# Reshaping a nanobody against a DinB family protein

The target, a DinB family protein from Mycobacteriales, offers the nanobody a surface of helices and loops, with aromatic rings and prolines lying among acidic side chains.

Target sequence: MADQEREDLISMLADQRDLFRITLRGIDDDQARKRTTVSELTLGGLLHHLISCERHWVTVLIERDENAAIDPARFEGEYAMAEGETVAGLLAEWDEVAAATAELIRTVDTLDTSVPTPTAPWSPERVWWTVRFTVLHILREIAHHSGHADIIREELDGANSTYSR

Starting nanobody: EVQLVESGGGLVQPGGSLRLSCTTSTSLFRNYFLGWYRQAPGKQRELVASINSSGITEYADSMKGRFTISRDNARNTVFLEMNNLTTEDTAVYYCNAFEMIGDPTFKLYWGQGTQVTVSS

A model of the two together, with the target as the first chain:
Amino acid sequence: MADQEREDLISMLADQRDLFRITLRGIDDDQARKRTTVSELTLGGLLHHLISCERHWVTVLIERDENAAIDPARFEGEYAMAEGETVAGLLAEWDEVAAATAELIRTVDTLDTSVPTPTAPWSPERVWWTVRFTVLHILREIAHHSGHADIIREELDGANSTYSR
Amino acid sequence: EVQLVESGGGLVQPGGSLRLSCTTSTSLFRNYFLGWYRQAPGKQRELVASINSSGITEYADSMKGRFTISRDNARNTVFLEMNNLTTEDTAVYYCNAFEMIGDPTFKLYWGQGTQVTVSS
Repeated sequence: MADQEREDLISMLADQRDLFRITLRGIDDDQARKRTTVSELTLGGLLHHLISCERHWVTVLIERDENAAIDPARFEGEYAMAEGETVAGLLAEWDEVAAATAELIRTVDTLDTSVPTPTAPWSPERVWWTVRFTVLHILREIAHHSGHADIIREELDGANSTYSR
Repeated sequence: EVQLVESGGGLVQPGGSLRLSCTTSTSLFRNYFLGWYRQAPGKQRELVASINSSGITEYADSMKGRFTISRDNARNTVFLEMNNLTTEDTAVYYCNAFEMIGDPTFKLYWGQGTQVTVSS
């Protein structure tokens, strides 16, 4: 039954990524960069962040670096689709990261292992997360930002993931 | 728009001291996480010191014991005390601030920088 939990995590992550991808159907790269609300968030910026976030946490789970610290300056451009990036290119990057996440979930010795998380100014004491919690955090990030993406997309052309399923 | 203004840079001899200041007019200063970065010619910008909203500090290893970051929330000012300076400390020093309100509002602010030159 331990394999059922891993299967559920992998499936839920894939489902959640697919729901986010609905918000990008049929838009071009200029639309992906467009600010449509009072927030500075864009569809392309959210996609960039989700890729960066998932890659970061997979790296944390692999490296298990007890000395890791986040430099806040790394967040420059975190929520922006850089000049020259395309939605198609970013989606291809996300597929690669998603495959790495699934492989990690399948091959980790146990989901119960605690790993060190990086310190940061907002979290100056090192916190240890289980592999399970870290994977759930990736899922939480995708779901959280899918809500933002729905509102941004609706303002562009009235579409959203709920009605497009 | 948050604006950060650095001051206190200049020319100093090796072994000397300088105190950098960075001010802002925003009433939200006490919520900010603050830092000093530096960039020497031809090098990447590097973290020197940081201080969070609770006053907890962090220093790059090479700066420990020589540099001290502090904040005065009443004056909306963050300081960097630099002692026992060497020519390796020659750089433009940048003030940095950010506020953690949540992912959609995560935003970094940078000052224009102040030059520190350590030369005999």

All structures and binding effects here are computed, not measured. Numbering runs sequentially along each chain, with no antibody scheme. Every replacement is made in the binder, and each variant is compared with the parent sequence, the best design up to that point.

## The target's P121 loop and the binder's CDRs

Problem: Binder N52 rests on target P121 and hydrogen-bonds to its backbone, while binder D103 sits near the like charge of target E141. What does N52->H/D103->N do?

Solution: The predicted effect is negative, and no reliable pose emerges. Removing a repulsion should help, so the suspicion falls on histidine disturbing the backbone bond, though neither replacement is isolated.

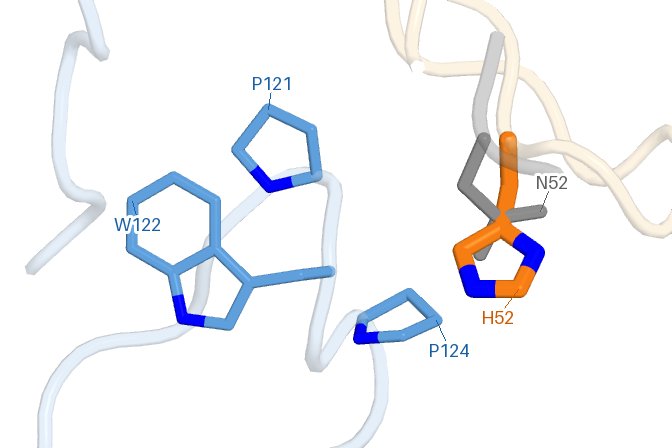
N52->H beside target P121, W122 and P124, with the old side chain gray, the new one orange and target residues blue. Each close-up shows one of several predicted models, with close polar atoms joined by dashes; the text counts only contacts that most of the models share.

Problem: Binder F33 lies against target P121 and W122, and binder I56 against target P124. How does F33->Y/I56->G fare?

Solution: It ranks lower, and its placement is uncertain. Glycine leaves no side chain to cover the target proline, which may matter more than tyrosine's added hydroxyl.

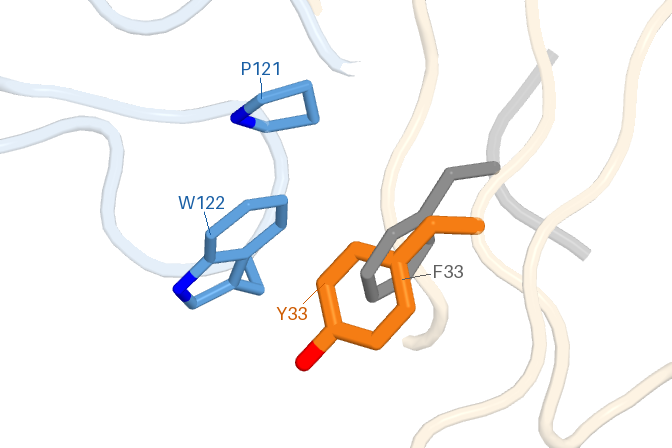
F33->Y with target P121 and W122.

Problem: In CDR3, P104 contacts target L41 and H148, and K107 forms a salt bridge with target E40. What follows from P104->L/K107->Y?

Solution: This variant is expected to be a weaker binder and has no dependable pose. Losing the charge pair could be responsible, as could fitting a longer side chain at 104.

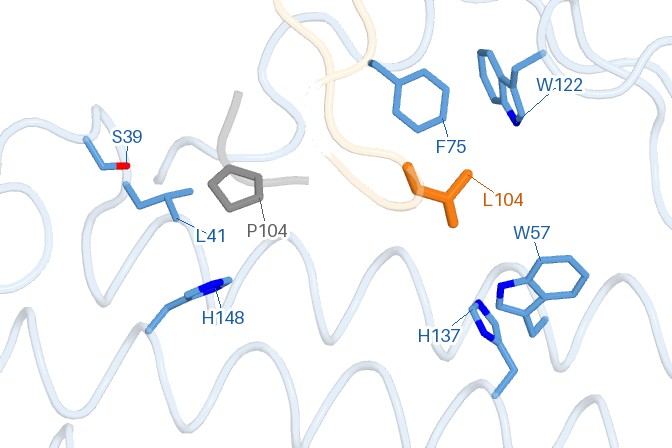
P104->L laid onto the parent's pose, among target S39, L41, W57, F75, W122, H137 and H148.

## The target's P72–E76 helix and its neighbors

Problem: Binder L108 covers target P72, A73, F75 and E76, and binder D103 is still near target E141. What about D103->N/L108->T?

Solution: The pair is computed to be unfavorable, with no convincing complex. Short, polar threonine probably covers this largely nonpolar patch poorly. However, D103->N has now appeared in two lower-ranked variants and may contribute.

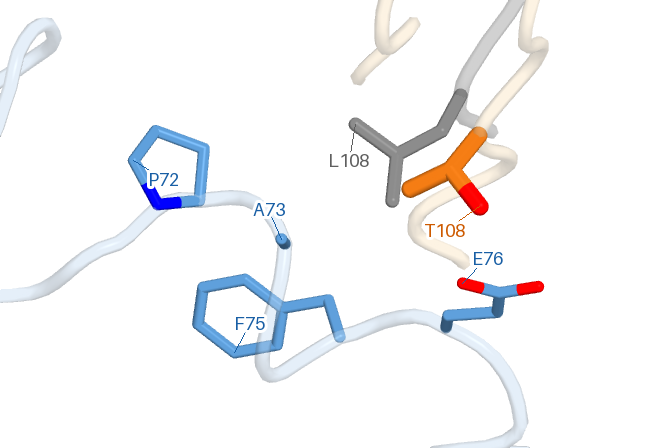
L108->T against target P72, A73, F75 and E76.

Problem: Binder N31 and Y32 have no consistent target contact, N52 bonds to the backbone of target P121, and L108 covers the helix. Where does N31->S/Y32->F/N52->T/L108->F rank?

Solution: It ranks below the parent sequence, and its pose is unresolved. Threonine may not reach the backbone as asparagine does, but four simultaneous replacements allow no verdict on any one.

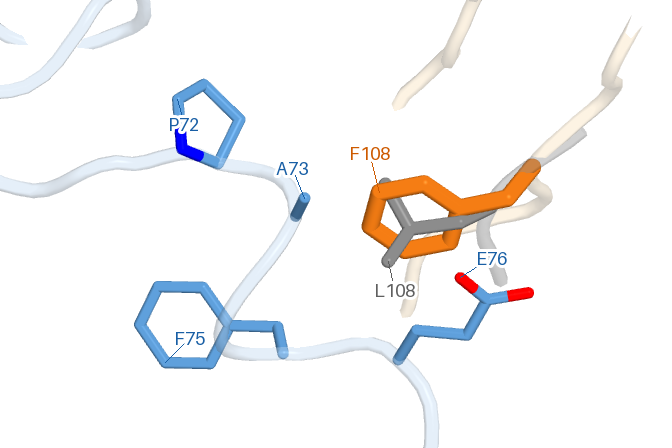
L108->F beside target P72, A73, F75 and E76.

Problem: Binder F98 spans target P72 on the helix and target P121 and W122 on the loop. What happens with F98->M alone?

Solution: The predicted effect is negative, and the model cannot place the binder with confidence. Methionine is also hydrophobic, so the site seems to need the flat, rigid shape of a ring.

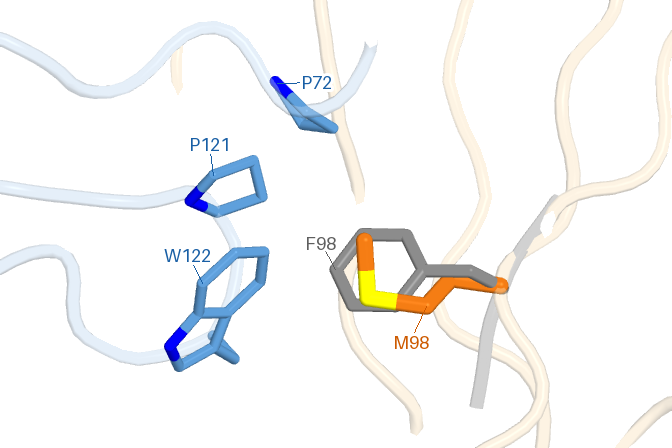
F98->M with target P72, P121 and W122.

Problem: Binder F106 touches target F75 and W122. Binder N52, F98 and L108 hold the loop and helix as before. How does N52->L/F98->Y/F106->T/L108->M compare?

Solution: A weaker binder is expected, with no trustworthy pose. Leucine's side chain cannot make the hydrogen bond at 52, but the three other altered contacts could also explain the drop.

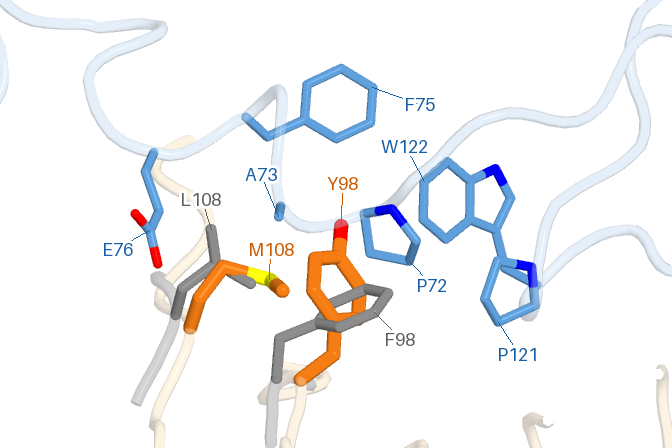
L108->M and F98->Y near target P72, A73, F75, E76, P121 and W122.

Problem: Binder F33, F98 and F106 all meet target W122, and binder D103 lies near target E141. What is the effect of F33->H/F98->Y/D103->Y/F106->V?

Solution: It is computed to be strongly unfavorable, and no firm pose is found. Altering three phenylalanines around one tryptophan plausibly disrupts the cluster, and tyrosine may be too bulky at 103.

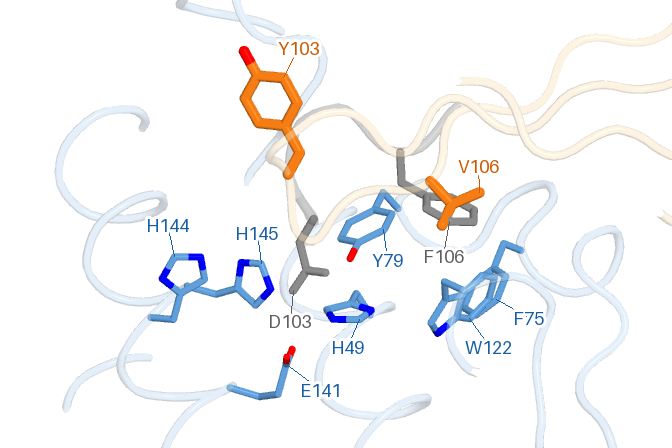
D103->Y and F106->V laid onto the parent's pose, with target H49, F75, Y79, W122, E141, H144 and H145.

Problem: Binder T105 has no regular partner on the target, and binder L108 covers target P72, A73, F75 and E76. What does T105->G/L108->F bring?

Solution: The predicted effect is positive, and this becomes the parent sequence. F108 covers the same patch, while G105 makes no lasting contact. Binder D103 now meets target L41, and binder P104 leaves target H148. The ring may fill the patch better, or glycine may let CDR3 settle differently. Either way, the earlier loss involving L108->F did not rule it out.

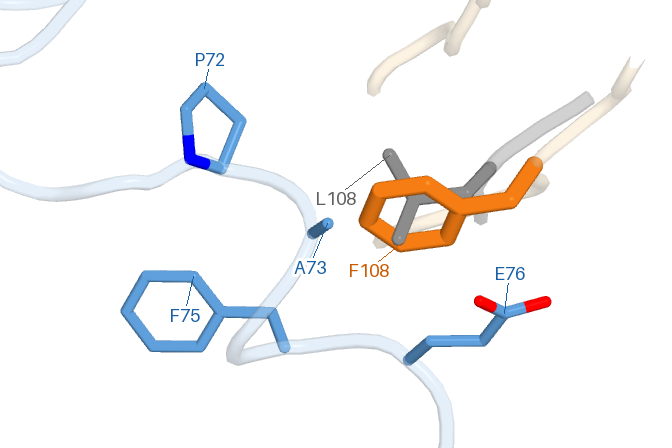
L108->F on target P72, A73, F75 and E76.

## CDR3 near target L41, and the residues around target W122

Problem: Binder D103 now leans on target L41. How does D103->P fare by itself?

Solution: It ranks higher and is carried forward. P103 only grazes target S39, L41 and H148, so extra packing hardly explains the gain. Proline may steady the loop, and it removes a charge from beside a leucine.

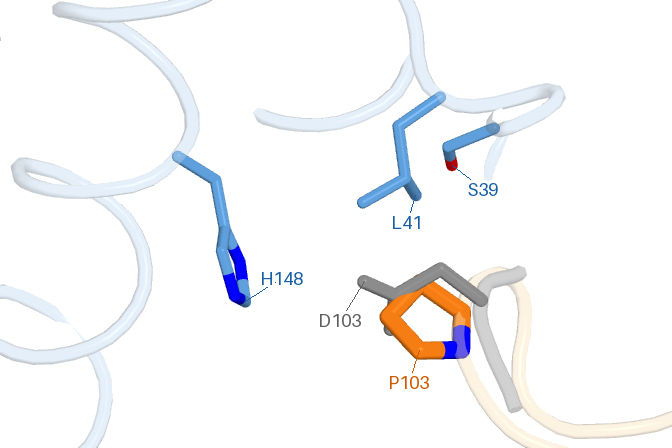
D103->P near target S39, L41 and H148.

Problem: Binder F98 contacts target P72, P121 and W122, and binder P104 now contacts target L41 and Y79. What comes of F98->V/P104->A?

Solution: The variant is expected to be a much weaker binder. A104 keeps target L41 but loses Y79, while V98 merely brushes target P72 and no longer reaches the P121 loop. Given the methionine result, the missing ring at 98 is the likelier cause.

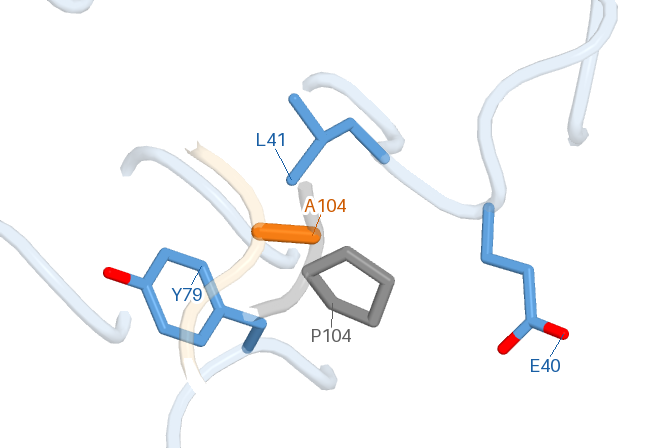
P104->A with target E40, L41 and Y79.

Problem: Binder F33 sits on target P121 and W122. What does F33->D do?

Solution: It ranks far lower, without a credible pose. Aspartate offers little surface to these rings, and burying its charge against them is probably costly.

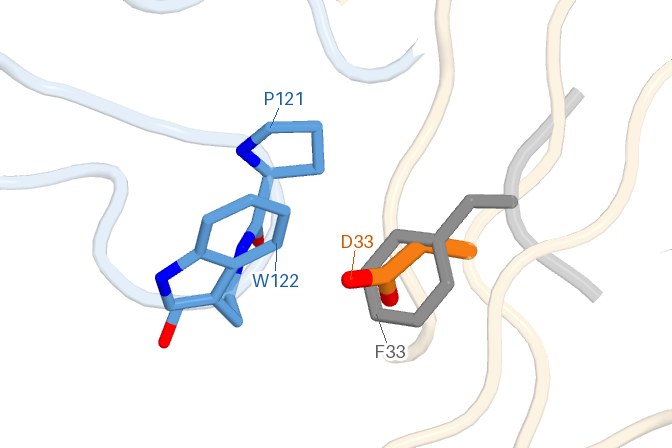
F33->D beside target P121 and W122.

Problem: Binder E58 makes no steady contact. In CDR3, M100 touches target W122, P104 touches target L41 and Y79, and F106 touches target F75 and W122. How does E58->M/M100->F/P104->G/F106->P compare?

Solution: The set is computed to be favorable, and all four replacements enter the parent sequence. M58 reaches target T119 and A120, and F100 lies on target W122. G104 only skims its former partners, P106 keeps target F75 alone, and binder P103 now presses on target H148. New nonpolar contact and a reshaped CDR3 may both help, but the credit cannot be divided.

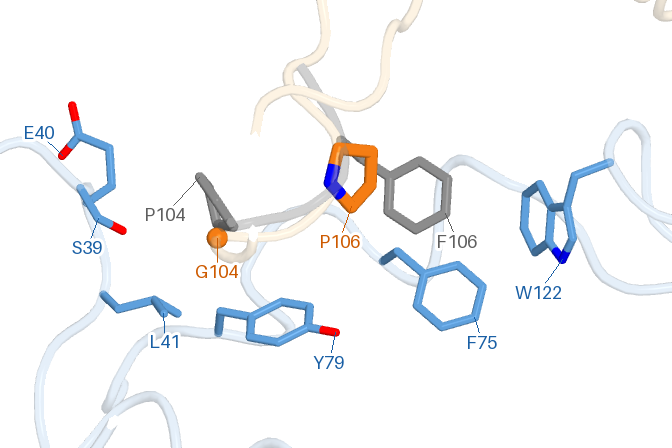
P104->G and F106->P among target S39, E40, L41, F75, Y79 and W122.

Problem: In this parent sequence, binder F33 still rests on target P121 and W122. What about F33->Y on its own?

Solution: The predicted effect is neutral, and F33 stays. Tyrosine makes the same contacts, so the hydroxyl appears tolerated. This points toward I56->G in the earlier pairing, although the background has since changed.

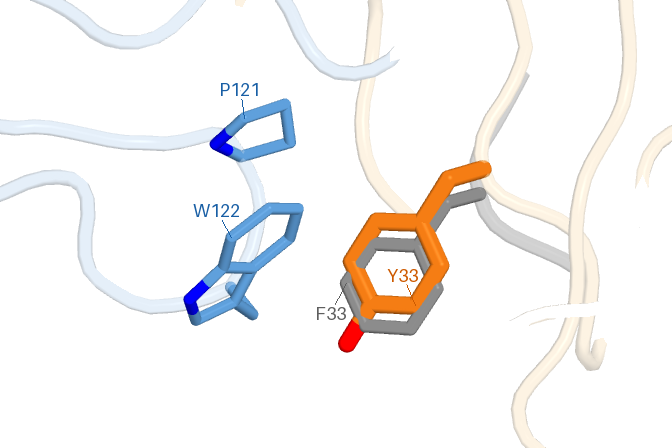
F33->Y against target P121 and W122.

Problem: Binder F33 contacts target P121 and W122, and binder G105 lightly touches target Y79. Where does F33->Q/G105->R rank?

Solution: It falls far below the parent sequence, with no reliable placement. Glutamine gives up the ring, as aspartate did, and arginine may crowd the CDR3 turn.

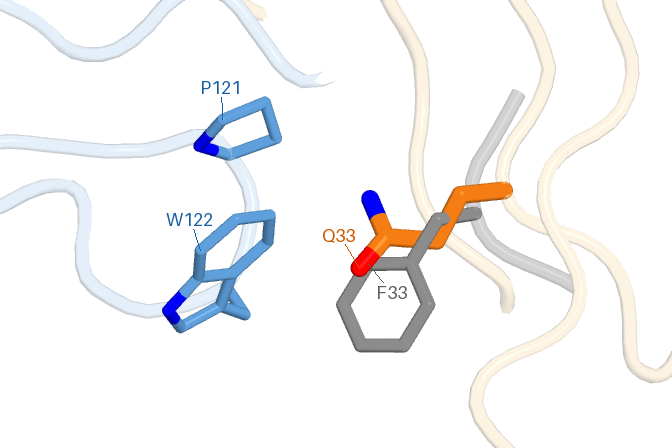
F33->Q with target P121 and W122.

Problem: Binder F33 has those same partners, and binder G104 just reaches target L41 and Y79. What follows from F33->W/G104->F?

Solution: The predicted effect is strongly negative, and the pose is uncertain. Tryptophan may be too large at 33, or the loop may have no room for a ring at 104.

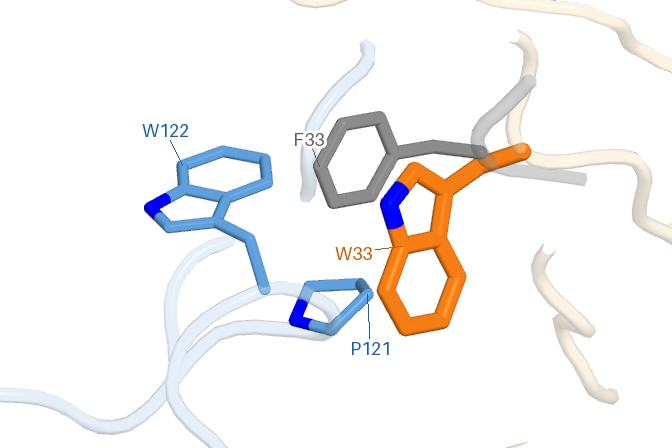
F33->W next to target P121 and W122.

## CDR2 and the rim of the interface

Problem: Binder S53 has no persistent target contact, while binder P103 lies against target L41 and H148. What does S53->E/P103->G change?

Solution: The rank is about the same, so the parent sequence is retained. E53 also lacks a steady partner, G103 grazes target L41, H145 and H148, and binder P106 gains target Y79. Unless the two effects cancel, proline's rigidity is not essential at 103, and shedding aspartate may have been what mattered earlier.

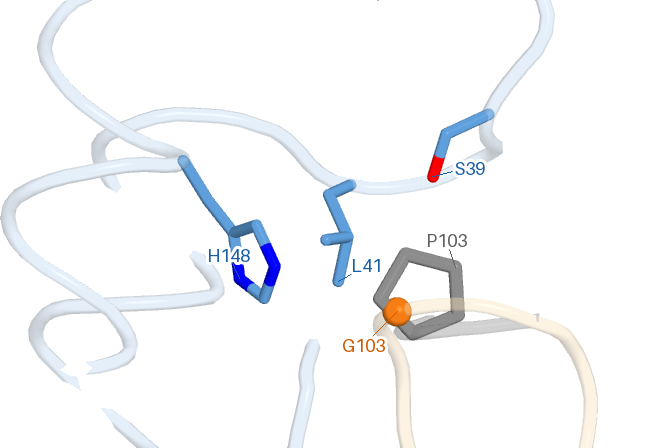
P103->G near target S39, L41 and H148.

Problem: Neither S53 nor T57 of the binder consistently touches the target. How does S53->P/T57->A fare?

Solution: It is expected to be a stronger binder, and both replacements are kept. Neither new residue gains a steady contact, so contacts do not explain the result. An effect on the shape of CDR2 is possible.

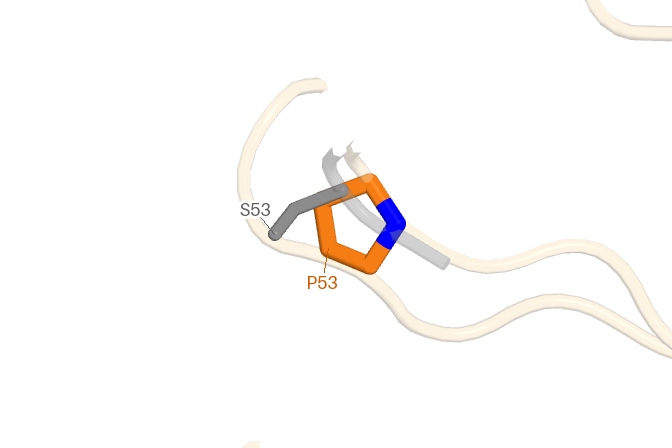
S53->P, with no target residue close enough to be drawn.

## What this surface asks of a binder

That last variant is the best overall. It ranks far above the start and has a confidently predicted interface, carrying S53->P/T57->A/E58->M/M100->F/D103->P/P104->G/T105->G/F106->P/L108->F.

Final nanobody: EVQLVESGGGLVQPGGSLRLSCTTSTSLFRNYFLGWYRQAPGKQRELVASINPSGIAMYADSMKGRFTISRDNARNTVFLEMNNLTTEDTAVYYCNAFEFIGPGGPKFYWGQGTQVTVSS

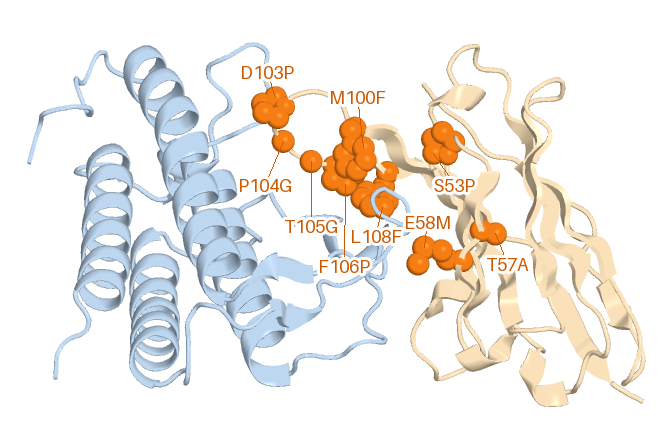
The whole final complex, with the target pale blue, the binder pale orange and side chains that differ from the start as orange spheres.

The predictions favor aromatic cover for target W122, supplied by binder F33, F98 and F100. The evidence is clearest at 33, where phenylalanine or tyrosine serves, and at 98, where phenylalanine outranks methionine. Along the same target loop, the best design keeps binder N52 bonded to the backbone of P121, with binder I56 on target P124 and binder M58 on target T119 and A120.

On the target's P72–E76 helix, the favored design places a large nonpolar residue, binder F108, and compact binder P106 meets target F75. Framework Y37 and W110, which are never varied, hydrogen-bond to target D71 and E76 respectively. Near target L41 and H148, the predictions favor small, uncharged residues, with proline or glycine across binder positions 103–106.

They argue against aspartate at 33 or 103 and against losing the ring at 98. More tentatively, since these replacements come only in combinations, they also discourage replacing N52, stripping the side chain from 56, and putting bulky residues at 103–105.